Side-chain swaps in a minibinder against a Bacillus MBL fold metallo-hydrolase

A leucine on a helix, with aromatic and charged residues nearby, marks the site examined on this target, an MBL fold metallo-hydrolase from Bacillus. All structures and binding effects described here are computed, not measured.

Target sequence: PRRISMAIDEKTSIPGLDGWSIIETPGHAQGHITLYRQSDGVLIGGDTLLAKISPNPLLEPPLPGMTERPKPQLQYNASLRKLEAYPISLVHSGHGPDFSGASQLIEKRLARQHERAMGVKQMLEEEGRLTVFDICKRLFPSAYQKELSLTISETVGQIDYLLELGEISAIEESAVLYSSSGVV

Starting binder sequence: QLRVRVYREDGEWYLEGPLDSGLSNRKLIAIYDLLREAGLDPQQAIFGIPPLRLSEEVAERIRAIIAAPDD

A model of the two together, with the target as the first chain:
């Protein structure tokens, strides 16, 4: 069929895709999946793995009926670590060229994101308590006006990551402020 | 549906809905700066749930920003 509309998860068997496993890889988008062929290690990577760019995990509001928003940077990191468990020989990406070396790329992406987050922690050590928007303006002083939703999403992602690690704390007053953990 | 609005209910002013719905970045930045100056949480305004209580002065200024023509 020319178009198929079907709810898909890791348990779904898709006609015409025998030999492929569905891997849920949220973080860029909540419903993102990749397809893995076990016979030769080919991954159809969608937007999760791109050779030259790291996709920006998008900030979204809570889903209907939920009280907490998703944390897309944490989901994306978990998706990357899930893919590390698969012997991947070749990636067909959603945008850009096919490539090999997925495991090394994943390690570099996780390390790079950690380094960026630790830069935010250092900013808080030097400047004290800041709001999300204060941090965003400092991280992206030239870009935030033109790319507001992307730069806020990036900023929130680094904050979520640092909170998960316990490297920063949230201080709730009339606004939520973030500060480096262990600095008084 | 999620629509940005400033409204009055029972004598109090509220901001509801995600601010990126249909507003230019210039307007959103102006609202974020205004909320910070007023001691309100710009992060809460991004999500818009629950509605953010506003003073009359802040509500009037946000409504003016929303209503201004886009350049």
């Amino acid at each position: 069929p020319r178009r198929i509309s079907m709810a898909i998860d890791e348990k779904t068997s898709i006609p015409g895709l025998d030999g492929w496993s569905i891997i849920e890889t949220p973080g860029h988008a909540q419903g993102h999946i990749t397809l893995y062929r076990q016979s030769d290690g080919v991954l159809i990577g969608g937007d999760t793995l791109l050779a030259k760019i790291s996709p920006n995990p998008l900030l979204e509001p809570p889903l209907p009926g939920m009280t907490e928003r998703p944390k897309p940077q944490l989901q994306y990191n978990a998706s990357l670590r899930k893919l590390e468990a698969y012997p991947i020989s070749l990636v067909h990406s959603g945008h850009g060229p096919d490539f090999s070396g997925a495991s090394q790329l994943i390690e570099k992406r996780l390390a790079r994101q950690h380094e960026r987050a630790m830069g935010v922690k250092q900013m808080l050590e030097e400047e004290g308590r800041l709001t999300v928007f204060d941090i965003c303006k400092r991280l992206f002083p030239s870009a935030y006006q033109k790319e507001l939703s992307l730069t806020i999403s990036e900023t929130v992602g680094q904050i979520d990551y640092l909170l998960e690690l316990g490297e920063i704390s949230a201080i709730e007053e009339s606004a939520v402020l973030y500060s480096s953990s262990g600095v008084v | 549906q999620l629509r940005v609005r400033v409204y009055r209910e029972d004598g109090e002013w509220y901001l509801e809905g995600p601010l990126d719905s249909g507003l230019s970045n210039r307007k959103l930045i102006a609202i974020y700066d205004l909320l910070r100056e007023a001691g309100l949480d710009p992060q809460q305004a991004i999500f818009g749930i629950p509605p953010l209580r506003l003073s009359e002065e802040v509500a009037e200024r946000i409504r003016a920003i929303i209503a201004a023509p886009d350049d």

The 71-residue starting binder has no reliably predicted placement on the target. Each trial modifies the baseline, the best design up to that point, and is compared with it.

The first trial swaps P to S at binder position 18, in a loop. The predicted consequence is strengthened binding. S18 makes no lasting contact with the target, so the effect is probably indirect, perhaps through a backbone freed from the proline ring. The swap enters the baseline.

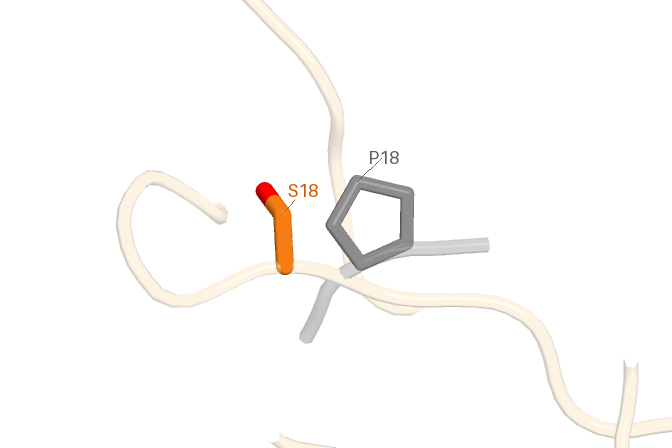
P to S at position 18, with no target residue near enough to draw; close-ups show old side chains gray, new ones orange and target residues blue. Throughout, dashed lines are the polar contacts of just the one model drawn; only those that persist from model to model count as bonds in the text.

Trial 2 swaps N to D at position 25, in the binder's first helix. Predicted binding shows a large decrease. N25 hydrogen-bonds to the backbone of target Q145 and K146 and rests against Q145 and L148, whereas the variant cannot be placed with confidence. Aspartate lacks the amide NH2, which suggests that this backbone needs a hydrogen-bond donor. N25 stays.

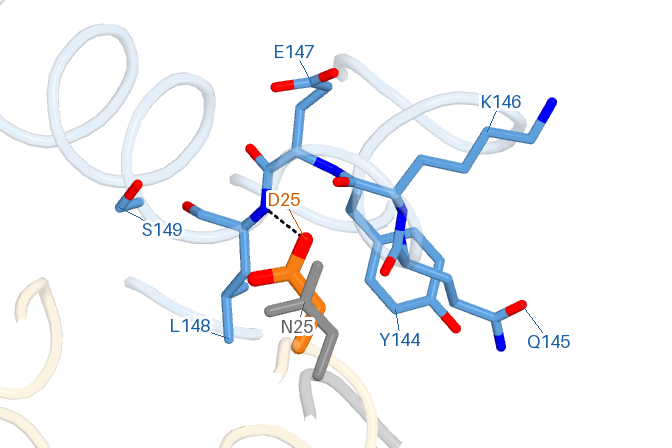
N to D at position 25, with target residues Y144 through S149.

Trial 3 swaps L to A at position 28, in the same helix. Modelled binding holds at about the same level. L28 lies against target L148, which the short alanine only grazes. Binder I46 gains contact with target V132, possibly offsetting the loss. The baseline is unchanged.

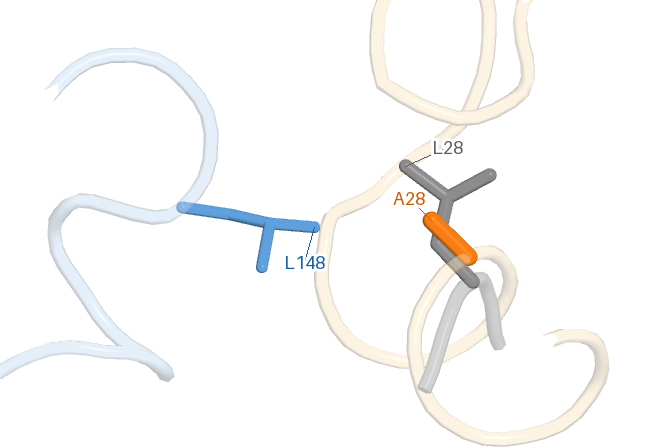
L to A at position 28, beside target L148.

Trial 4 swaps P to V at position 42, in the binder's second helix. The variant is predicted to be an improved binder. P42 brushes target A175, and V42 touches target F133 just as lightly. Binder R36, however, now packs against target D134, so a small adjustment in how the binder sits may explain the gain. V42 is carried forward.

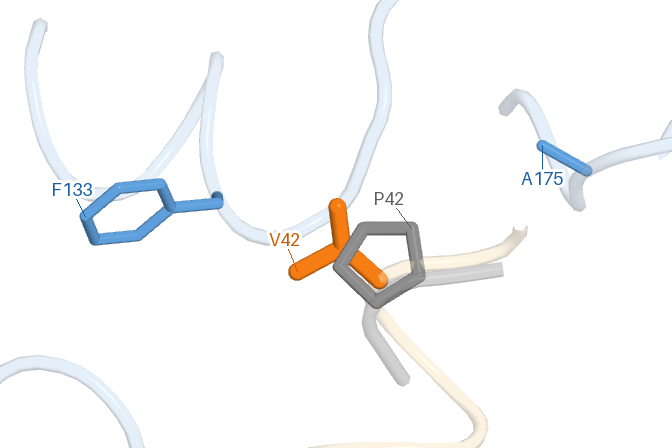
P to V at position 42, with target F133 and A175.

Trial 5 swaps L to A at position 28 on this updated baseline. The variant is expected to fall short of the baseline in binding. Contact with target L148 again dwindles, and binder L19 loses target I152. Binder Y32 picks up I152 and binder F47 reaches target E60 and P61, apparently without compensating. L28 is kept.

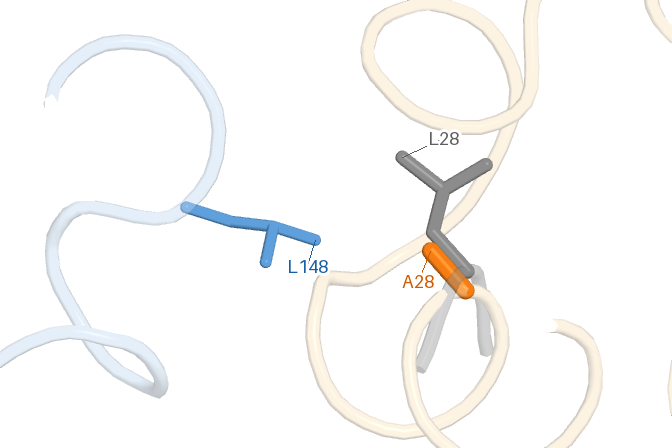
L to A at position 28, next to target L148.

Trial 6 swaps R to Y at position 36, in the first helix. Following this swap, predicted binding is greatly reduced. R36 packs against target D134 and forms a salt bridge with it, while the tyrosine variant has no dependable pose. A neutral ring cannot replace that charge pairing, the likely cause of the drop. R36 stays.

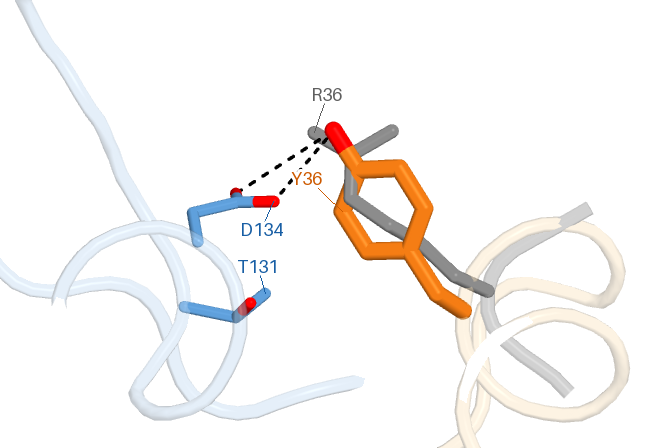
R to Y at position 36, with target T131 and D134.

Trial 7 swaps Y to W at position 32 and D to R at position 33, both in the first helix. The predicted consequence is much weaker binding. In the baseline, Y32 leans on target F133 and D33 forms a salt bridge with target K137; the variant's placement is uncertain. Tryptophan may crowd the surface and arginine may repel the lysine, but their effects cannot be separated. Neither is kept.

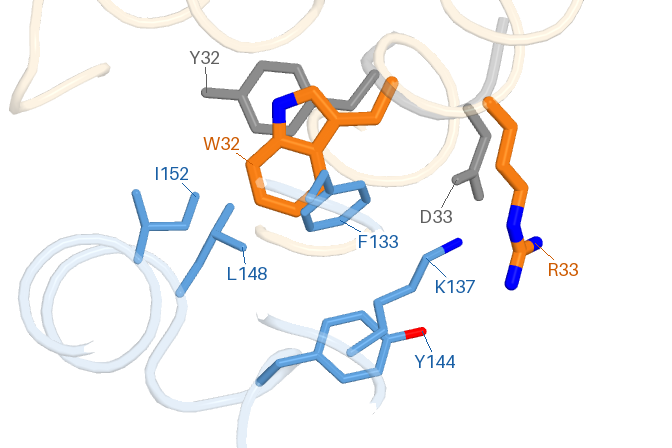
Y to W at position 32 and D to R at position 33, laid onto the baseline's pose, with target F133, K137, Y144, L148 and I152.

Trial 8 swaps L to V at position 2 and L to M at position 54, both in binder loops. Predicted binding shows a large increase. Neither position holds a steady contact with the target before or after, so the contacts do not explain the result, and neither swap can be credited alone. Both enter the baseline.

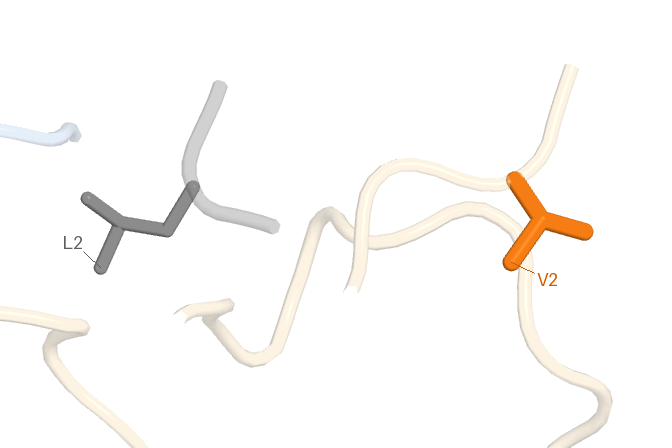
L to V at position 2, with the old binder laid onto the new pose and no target residue near enough to draw.

Trial 9 swaps N to D at position 25 on the new baseline. Modelled binding worsens sharply. D25 still rests on target L148 and hydrogen-bonds to its backbone, but the bonds that N25 makes to the backbone of target Q145 and K146 are gone. The replacement bond seems a poor substitute, consistent with the need for a donor. N25 is retained.

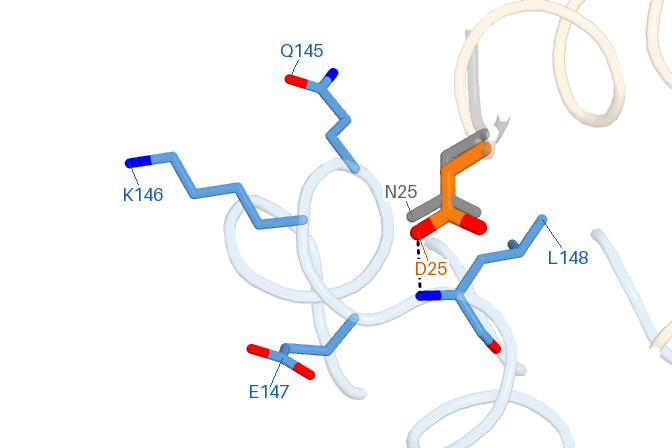
N to D at position 25, with target Q145, K146, E147 and L148.

Trial 10 swaps Y to M at position 32 and Q to N at position 43, the latter in the second helix. The variant is predicted to be a severely compromised binder. M32 keeps the tyrosine's contact with target F133 and adds L148. Q43 packs against target V132 and V176 and hydrogen-bonds to Y178, whereas N43, one carbon shorter, scarcely reaches them. Binder I46 gains target V132, and binder L19 loses target S149. Lost reach at position 43 is a plausible cause, though not an isolated one. Both swaps are dropped.

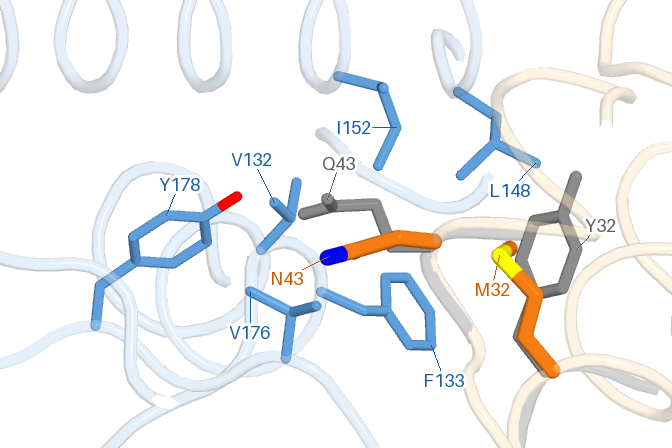
Q to N at position 43 and Y to M at position 32, with target V132, F133, L148, I152, V176 and Y178.

Trial 11 swaps L to V at position 40, in the loop between the binder's helices. The variant is expected to bind far less well than the baseline. Both side chains only skim target S174 and A175, but contacts shift elsewhere. Binder Y32, G39 and D41 gain interactions with target L148, A175 and V176, respectively, while binder N25, I46 and F47 lose their packing against L148, I152 and R69. Valine, branched close to the backbone, may reshape the loop and displace the helices. L40 stays.

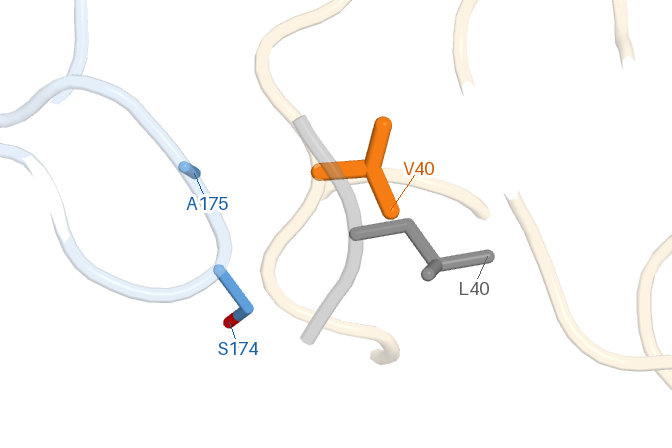
L to V at position 40, with target S174 and A175.

Trial 12 swaps L to A at position 28 on the present baseline. Following the swap, predicted binding is strongly reduced. A28 hardly meets target L148, and binder L19 loses target L148, S149 and I152, although Y32 and F47 make the same gains as in trial 5. The swap's cost thus depends on the surrounding design, and may reflect how far neighbouring L19 is dislodged. L28 remains.

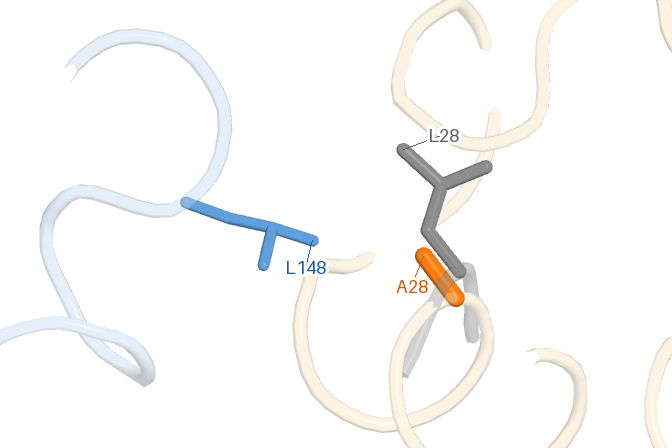
L to A at position 28, shown with target L148.

Trial 13 swaps Q to R at position 43. The predicted consequence is greatly weakened binding. R43 forms a salt bridge with target E172 and still touches V176, but gives up glutamine's contact with V132 and hydrogen bond to Y178. Binder D41 also loses its bond to the target V176 backbone, while L19 and F47 lose target L148 and V156, respectively. Together with trial 10, this suggests that glutamine's length and amide fit better than a shorter or a longer, charged side chain. Q43 is kept.

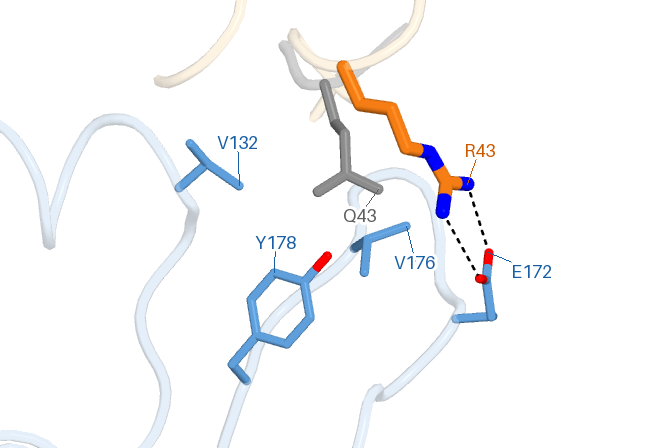
Q to R at position 43, with target V132, E172, V176 and Y178.

Trial 14 swaps N to D at position 25 and L to A at position 28. Predicted binding shows a large decrease. D25 touches target L148 but lacks the backbone bonds to Q145 and K146, A28 makes only glancing contact with L148, and binder L19 loses target L148 and S149. Each swap is costly alone on this baseline, so both probably contribute. Neither is adopted.

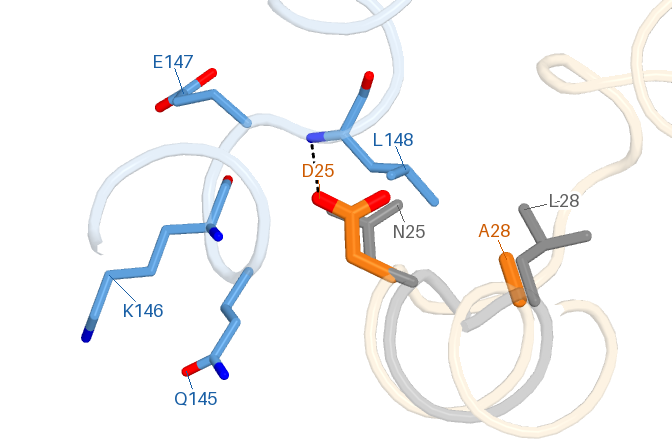
N to D at position 25 and L to A at position 28, with target Q145 through L148.

Trial 15 swaps Q to S at position 1, in a loop, and N to D at position 25. Modelled binding worsens greatly. Position 1 has no stable target contact with either residue. D25 again trades the backbone bonds to target Q145 and K146 for bonding to L148, and binder V42 gains packing against target F133. As trial 9 shows a large drop without the serine, the aspartate is the likely cause. The baseline stands.

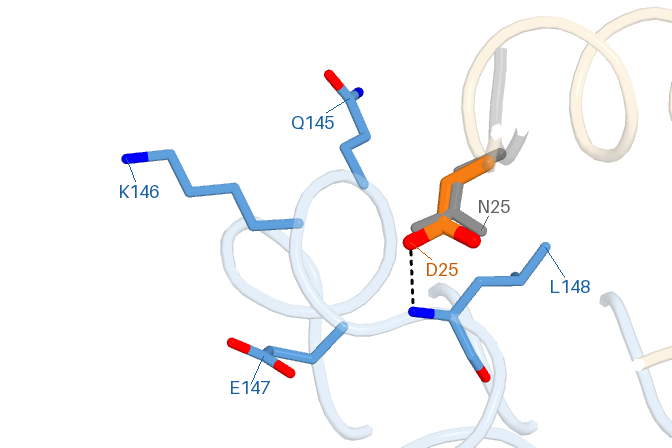
N to D at position 25, beside target Q145, K146, E147 and L148.

The best design overall comes from trial 8 and carries V2, S18, V42 and M54. It has a confidently modelled interface and is predicted to bind far better than the start, although none of these residues is a main contact.

Final binder sequence: QVRVRVYREDGEWYLEGSLDSGLSNRKLIAIYDLLREAGLDVQQAIFGIPPLRMSEEVAERIRAIIAAPDD

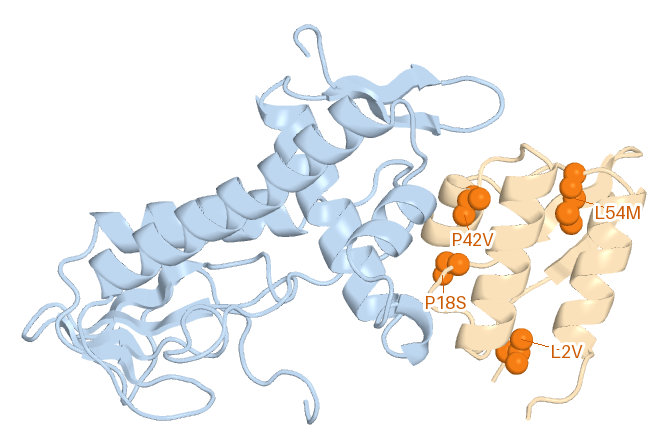
The final complex, with the target pale blue, the binder pale orange and side chains that differ from the start as orange spheres.

For this target, the predictions favor nonpolar cover around L148, supplied by binder L19, L28 and I29, with binder I29 and Y32 against target F133. Binder I46, F47 and I49 extend the packing to target I152, V156, L59 and P62, though these positions are not varied. Among polar contacts, the predictions favor asparagine at binder position 25 for the backbone of target Q145 and K146, glutamine at 43 for target Y178, arginine at 36 for target D134 and, less certainly, aspartate at 33 for target K137. Leucine is preferred at 40, between binder G39 and D41, which hydrogen-bond to target S174 and V176. The predictions argue against aspartate at 25, alanine at 28, tyrosine at 36, valine at 40 and arginine at 43, as well as W32 paired with R33 and M32 paired with N43.